# Reading the interface of a minibinder against a DUF1902 protein

The starting design is a three-helix minibinder that lays its first and third helices against a DUF1902 domain-containing protein from Betaproteobacteria.

Target: MYRIGYPFWKQAAKLGVPLKLRIDVIRDDEASVFVATSDDLPGLVCEAPTMDDLVKEVNLAIGELLTLHLHARPQSRTVTDLRICAA

Starting binder: SERFRKRIRKWLKVMIRQMEKYLERLKESGDEESAEILEYFYNELKKFLEEVKRGLVDAKRLSEEMRFLMRNVRRFLVSIELSQ

The two are predicted to dock like this:
């Protein structure tokens, strides 16, 4: 697997190499949501009221953002390192 | 919370920069209709960013508006990218 943000990661993705990225998740009690962000993919910000919904939003957002970076629909699988951040 | 607001401000800045890049591409290609629509969203996001910076948006509104904006802006940009 090849980490998003490593040199030539876009070329690796176009060759079908599975991609890896880190997702940080926090809980915001004021809005009653979980918030996911990634330093590897700076445009990724997702929120949802449950972790189940958050995972769906994250997967959707990854596909959309990769399309923008690759200028084509992604062919590679992505593996996420989910990190739960204490408040 | 301030962490949530800070993350949203960061996301808005990133999306605004991306919209500027796509707006330039659309103007160069002569797609004036898409450029007009994108400029509308661009101005709305800039206005929302200023409201968030000023603390004018409570946490519930921030969550609801961001959910709507995150989905619609990304989808529109994807549609532009795939139409080229």
């Amino acid at each position: 697997m090849y980490r998003i943000g490593y040199p030539f990661w876009k070329q690796a993705a176009k060759l079908g190499v599975p991609l890896k990225l880190r997702i940080d998740v926090i809980r915001d009690d004021e809005a009653s949501v979980f918030v996911a962000t990634s330093d590897d993919l700076p445009g990724l910000v997702c929120e949802a009221p449950t972790m189940d919904d958050l995972v769906k939003e994250v997967n959707l957002a990854i596909g959309e953002l990769l399309t923008l970076h690759l200028h084509a629909r992604p062919q590679s699988r992505t593996v996420t390192d989910l990190r739960i951040c204490a408040a | 919370s301030e962490r949530f607001r800070k993350r949203i401000r960061k996301w808005l800045k990133v999306m605004i920069r991306q919209m500027e890049k796509y707006l330039e591409r659309l103007k160069e290609s002569g797609d004036e209709e898409s450029a007009e629509i994108l400029e509308y969203f661009y101005n709305e996001l800039k206005k929302f960013l200023e409201e968030v910076k000023r603390g004018l948006v409570d946490a519930k509104r921030l969550s609801e508006e961001m959910r709507f904006l995150m989905r619609n802006v990304r989808r529109f940009l994807v549609s532009i990218e795939l139409s080229q």

On helix 1, the binder's Phe4, Arg7 and Trp11 lie over the target's strands and adjoining loops. Helix 3 runs from those strands onto a target helix, with its Arg67, Arg71 and Arg74 pairing with the target's Glu47, Glu57 and Glu64, respectively. All structures and binding outcomes here are computed, and none has been measured. Each mutant is made from, and compared with, the best design so far, the incumbent.

## R3I and L77A

The R3I/L77A mutant is predicted to engage the target less strongly than the starting design. Arg3 originally touches the target's Ile26 and hydrogen-bonds to its Ala86 backbone, while Leu77 rests on its Leu68. The mutant cannot be placed reliably, so lost hydrogen bonding and lost hydrophobic bulk both remain possible causes.

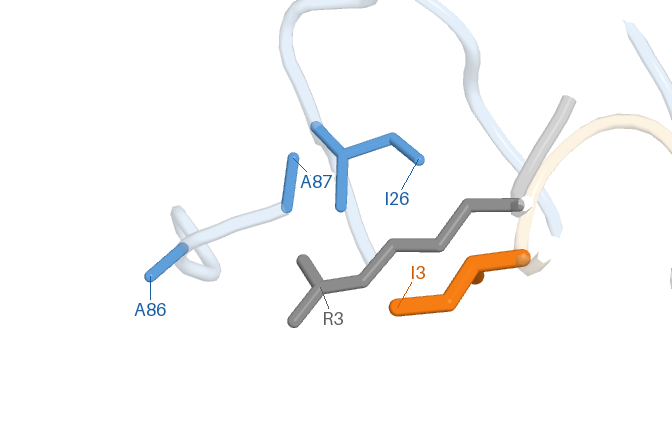
R3I near the target's Ile26, Ala86 and Ala87, with the old side chain gray, the new one orange and target residues blue. Only one of the repeated predictions is pictured each time, with dashes for its possible hydrogen bonds; the discussion ignores those that don't recur across predictions.

## W11Q and F41Y

The model estimates that W11Q with F41Y greatly boosts binding. Gln11 keeps tryptophan's hydrogen bond to the target's Gly43 backbone and its contact with Val45, and also reaches Thr37 and Leu44. A slim, flexible amide plausibly suits this exposed backbone better than a bulky ring.

Helix 1 gains contacts elsewhere, from Arg7 to the target's Asp24 and from Val14 to its Pro42 and Gly43, while giving up some near the N-terminus. Position 41, on helix 2, has no lasting target contact either way, though it could matter through the fold. Both changes are carried forward.

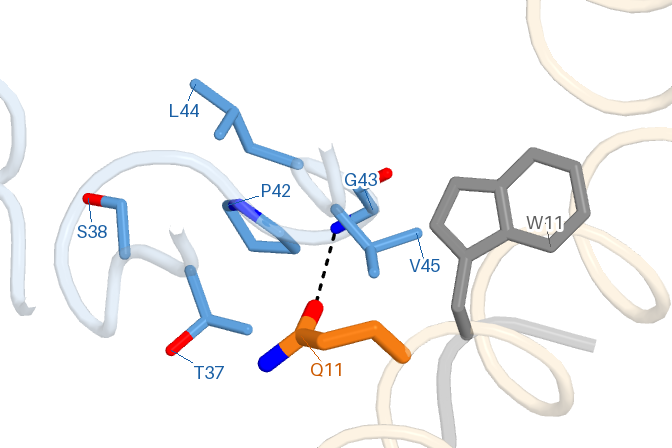
W11Q beside the target's Thr37, Gly43, Leu44 and Val45.

## R3M and M70R

For R3M with M70R, the prediction is a large loss of affinity. Position 3 merely trades one glancing contact for another. Met70 lies on the target's Val45, whereas Arg70 turns to a salt bridge with Glu57. That acid already has a partner in the starting design, so another may be poor compensation for uncovering a hydrophobic strand residue.

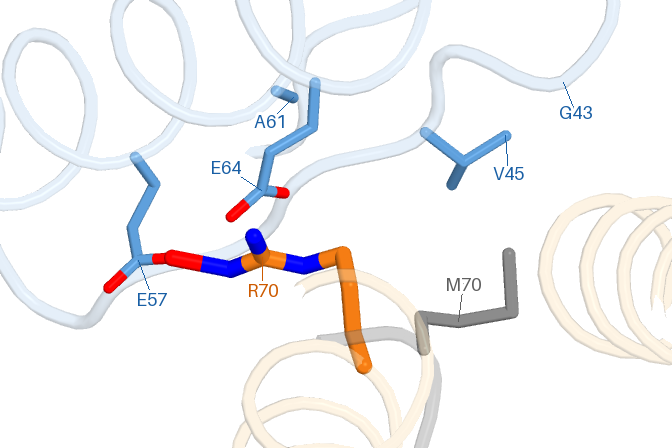
M70R among the target's Val45, Glu57, Ala61 and Glu64.

## R75K and L82F

Following R75K and L82F, the target is expected to be bound less well than by the incumbent. Arg75 forms a salt bridge with the target's Glu64, which Lys75 only grazes. Phe82 meets the target's Thr67 and Arg73 just as leucine does, so the larger ring finds no new partner. Either change could be responsible.

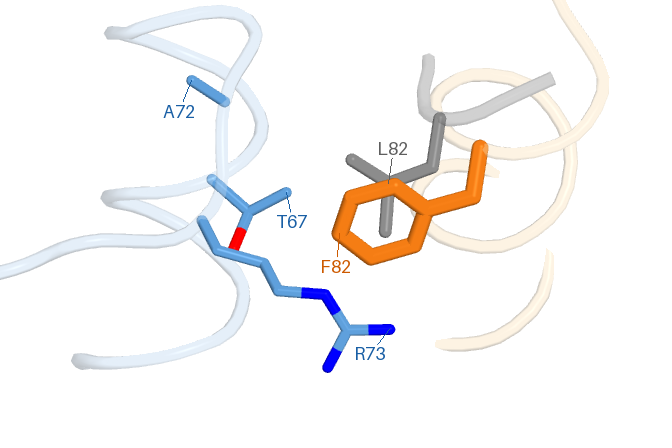
L82F beside the target's Thr67, Ala72 and Arg73.

## R7K and R74A

The R7K/R74A mutant engages the target far less strongly in the model. Arg7 bridges the target's Asp24 and Asp39 and hydrogen-bonds to Thr37; here Lys7 simply leans on Ile26 and Thr37. Arg74 lays its long chain across the target's Ala61 and Leu65 and pairs with Glu64, while alanine only touches Glu64. Both helices thus lose charge pairing at once.

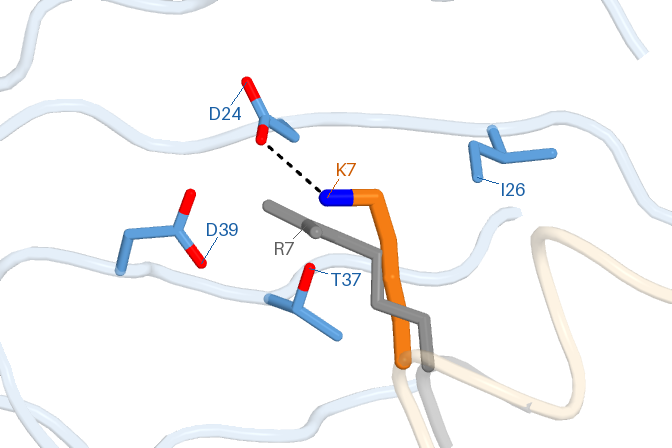
R7K with the target's Asp24, Ile26, Thr37 and Asp39.

## L12W and V78L

The model estimates that L12W with V78L diminishes binding. Neither residue at position 12 keeps contact with the target. Val78 nestles among the target's Glu64, Thr67 and Leu68, but Leu78 misses Leu68, and the binder's Leu82 comes off Thr67. The longer side chain may fit this shallow site poorly.

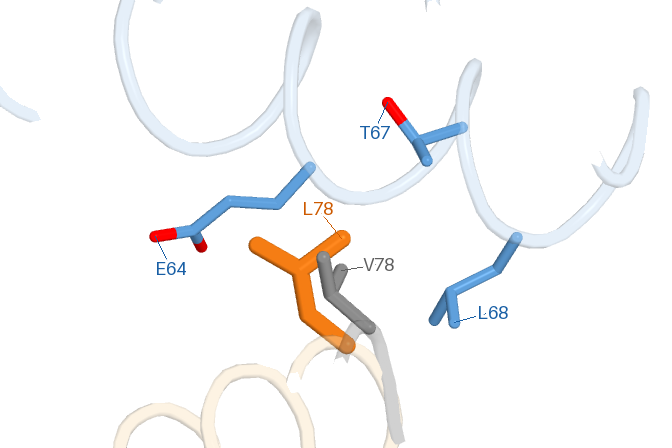
V78L against the target's Glu64, Thr67 and Leu68.

## Y22W and F68K

With Y22W and F68K, the predicted outcome is a loss of affinity. Tyr22 brushes the target's Leu68 and tryptophan does not, while the binder's position 68 stays clear of the target throughout. These contacts explain little; an effect on the binder's own packing is possible.

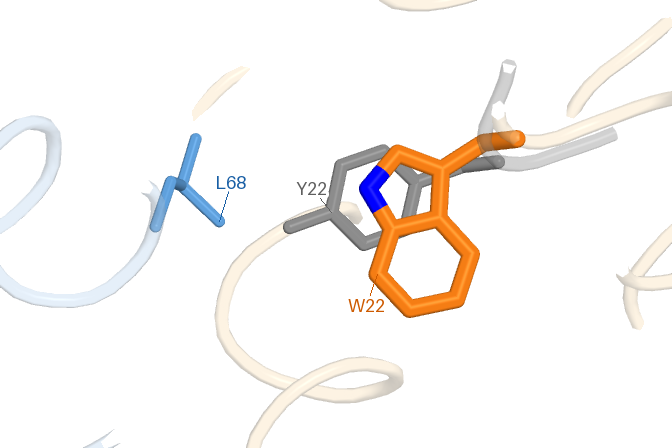
Y22W near the target's Leu68.

## R67M and R74I

After R67M and R74I, the target should be bound much worse, according to the model. Met67 still touches the target's Glu47, and now Cys46, while Ile74 still touches Glu64 and Leu65. Both salt bridges vanish, however, and helix 1 loses contacts with the target's Gly43. Hydrophobic bulk seems an inadequate substitute for charge opposite these glutamates.

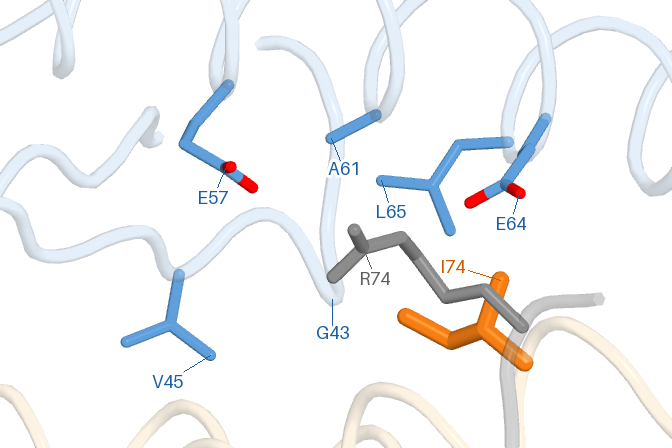
R74I facing the target's Ala61, Glu64 and Leu65.

## A59R and E81Y

The A59R/E81Y mutant is predicted to engage far more weakly than the incumbent. Ala59 sits against the target's Glu30 and Ala31; arginine leaves Ala31 and forms salt bridges with Asp28 and Glu30. Tyr81 touches the target's His71 but lacks glutamate's hydrogen bond, and neighboring Leu82 loses its hold. The new salt bridges apparently cannot offset these disturbances.

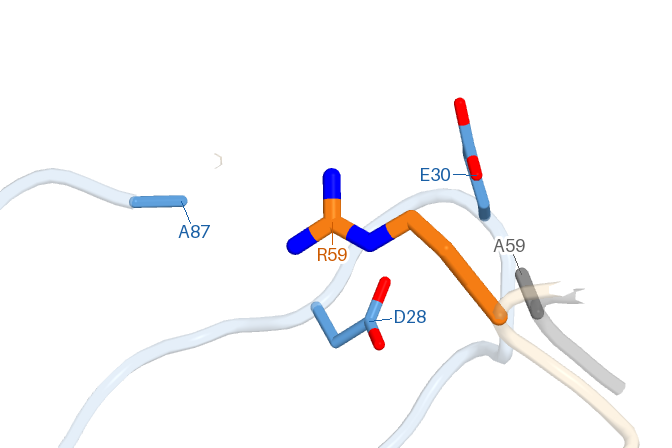
A59R near the target's Asp28 and Glu30, with the old binder laid onto the new pose.

## F4E and Q11D

The model has F4E with Q11D sharply diminishing binding. Phe4 covers the target's Ile26 and Val35, whereas glutamate scarcely reaches Ile26. Asp11 retains the hydrogen bond to the target's Gly43 but loses Thr37, Leu44 and Val45, and the binder shifts position. Both changes bring negative charge to an already acidic face, which probably compounds the lost packing.

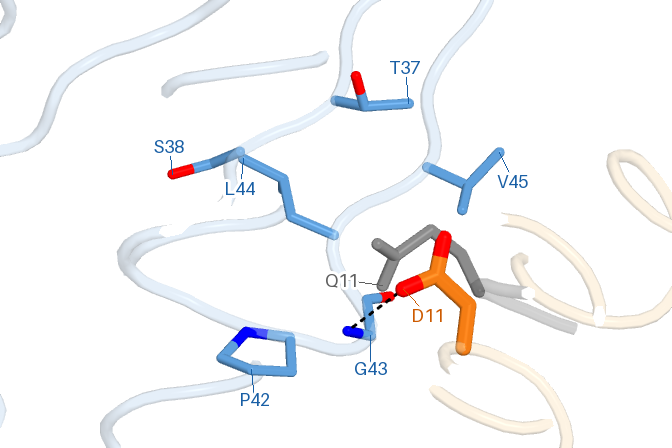
Q11D beside the target's Thr37, Gly43, Leu44 and Val45.

## Q18L and R75K

For Q18L with R75K, the prediction is a gain of affinity. Gln18 only skims the target's His69, while Leu18 settles against Leu68, a sensible hydrophobic match. Lys75 again gives up the salt bridge to the target's Glu64, so that bridge looks dispensable. Leucine is the likelier contributor, though it is not tested alone. This mutant becomes the incumbent.

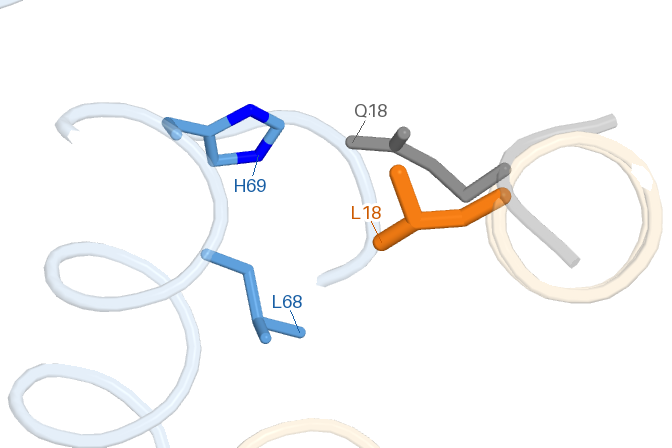
Q18L near the target's Leu68 and His69.

## F4Y and V78I

Following F4Y and V78I, the target is expected to be bound far worse. Tyr4 keeps the target's Val35 but exchanges Ile26 for Asp28, perhaps because its hydroxyl prefers polar surroundings. Ile78 has the same partners as valine. Such modest contact differences do not fully explain so large a drop.

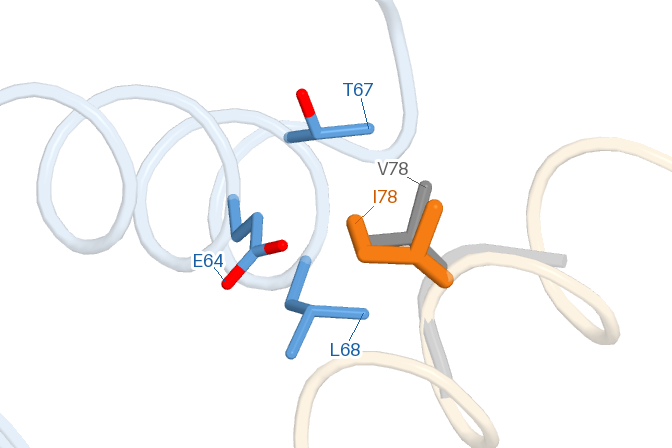
V78I against the target's Glu64, Thr67 and Leu68.

## R67D and L82I

The R67D/L82I mutant has much weaker computed engagement than the incumbent. No dependable pose emerges, so only the old contacts are known: Arg67 with the target's Glu47, and Leu82 with its Thr67 and Arg73. Aspartate would turn attraction to Glu47 into repulsion, a plausible cause, although the isoleucine may contribute.

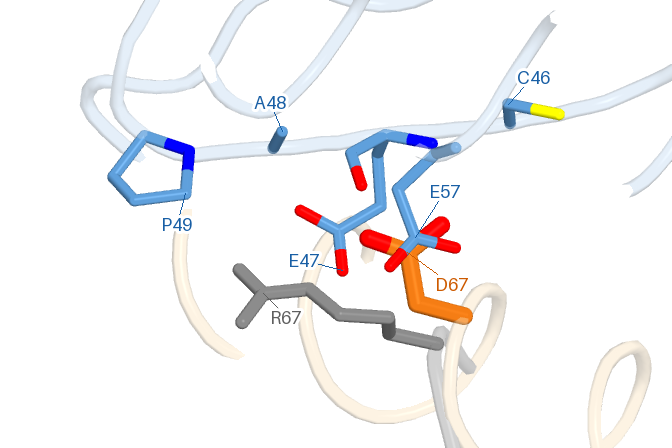
R67D near the target's Cys46, Glu47 and Glu57, with the mutant laid onto the earlier design's pose.

## F4W and R7K

The model estimates that F4W with R7K boosts binding. Phenylalanine touches the target's Ile26 and Val35; the broader tryptophan leaves Val35 and spreads across Asp24, Val25, Ile26 and Cys85. Lys7 loses the hydrogen bond to the target's Thr37 but this time keeps the bridges to Asp24 and Asp39. Lysine can therefore serve here, which points toward R74A as the trouble in the earlier pairing. Both changes are kept.

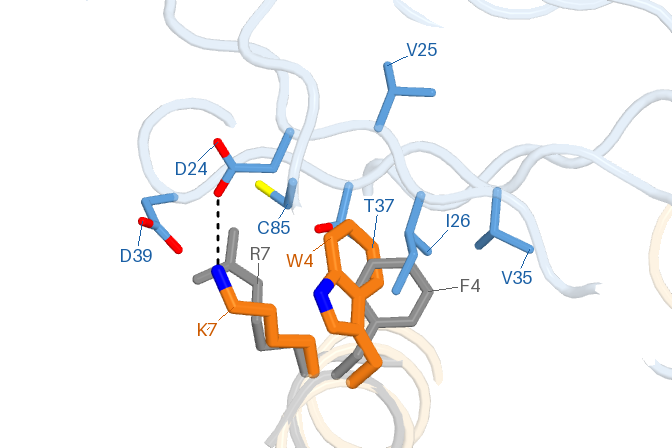
F4W and R7K with the target's Asp24, Val25, Ile26, Asp39 and Cys85.

## L77F and L82A

With L77F and L82A, the predicted outcome is a steep loss of affinity. Phe77 meets the target's Leu68, as leucine does, but Ala82 no longer reaches Thr67 or Arg73. Helix 1 picks up contacts with the target's His69 and His71 while losing others on the strands. A weakened C-terminal anchor or crowding by the ring could underlie this rearrangement.

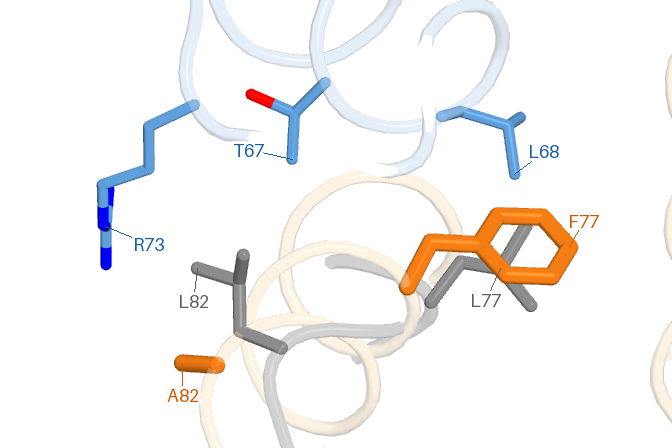
L82A and L77F beside the target's Thr67, Leu68 and Arg73.

## W4E and L77M

After W4E and L77M, the modelled binding is far worse than the incumbent's. Met77 preserves the contact with the target's Leu68. Glu4 retains only Ile26 of tryptophan's partners and comes close to the target's Asp28, so lost surface and charge repulsion are likely causes, in keeping with the earlier F4E mutant.

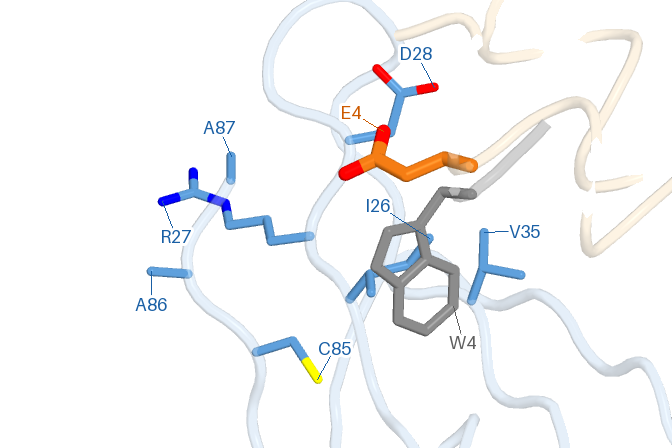
W4E among the target's Ile26, Asp28, Val35 and Cys85.

## R9K and E64K

The R9K/E64K mutant is predicted to engage about as strongly as the incumbent, which stays. Position 9 has no lasting target contact, and the binder's position 64 only grazes the target's Glu47 with either side chain. It is probably too peripheral for a charge reversal to matter.

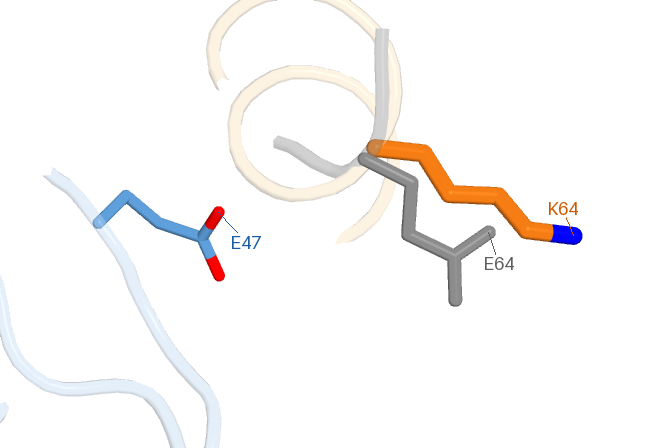
E64K near the target's Glu47.

## L18I and E64K

The model estimates that L18I with E64K leaves binding essentially unchanged, and the incumbent stays. Leu18 has no persistent target contact in this background, and isoleucine only brushes the target's Leu68 and His69. Lys64 drifts from the target's Glu47, while the binder's Lys60 gains a contact with Ala31. These interface edges appear tolerant.

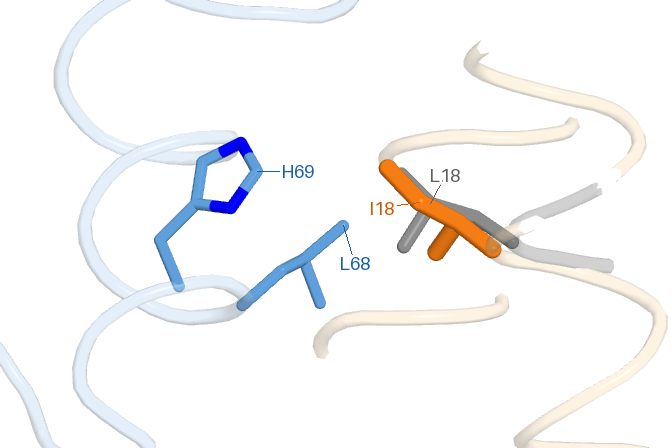
L18I near the target's Leu68 and His69.

## The resulting design

The best design is the F4W/R7K mutant, which also carries W11Q, Q18L, F41Y and R75K. It is predicted to bind far better than the start, with a confidently modelled interface.

Final binder: SERWRKKIRKQLKVMIRLMEKYLERLKESGDEESAEILEYYYNELKKFLEEVKRGLVDAKRLSEEMRFLMRNVRKFLVSIELSQ

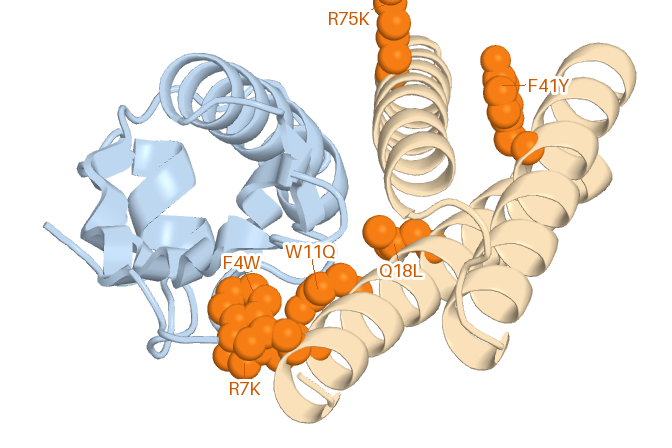
The final complex, with the target pale blue, the binder pale orange and side chains that differ from the start shown as orange spheres.

## What this target wants

Because the changes come in pairs, individual preferences are inferences. On helix 1, the predictions favor a broad aromatic at position 4 over the target's Ile26, a positive charge at 7 for its Asp24 and Asp39, and glutamine at 11, which finally hydrogen-bonds to the backbone of its Ser38, Gly43 and Leu44.

On helix 3, they favor keeping Arg67, Arg71 and Arg74 opposite the target's glutamates, although Arg71 is never varied. Ala59 and Met70 are best left small and hydrophobic, respectively. Leu77, Val78 and Leu82 supply aliphatic packing around the target's Thr67 and Leu68, with Glu81 hydrogen-bonding to its His71.

The predictions argue against acids at binder positions 4, 11 and 67, against replacing the central arginines with hydrophobic residues, and against reshaping the C-terminal patch. An added salt bridge is no assurance of better predicted binding when it comes at the expense of existing packing.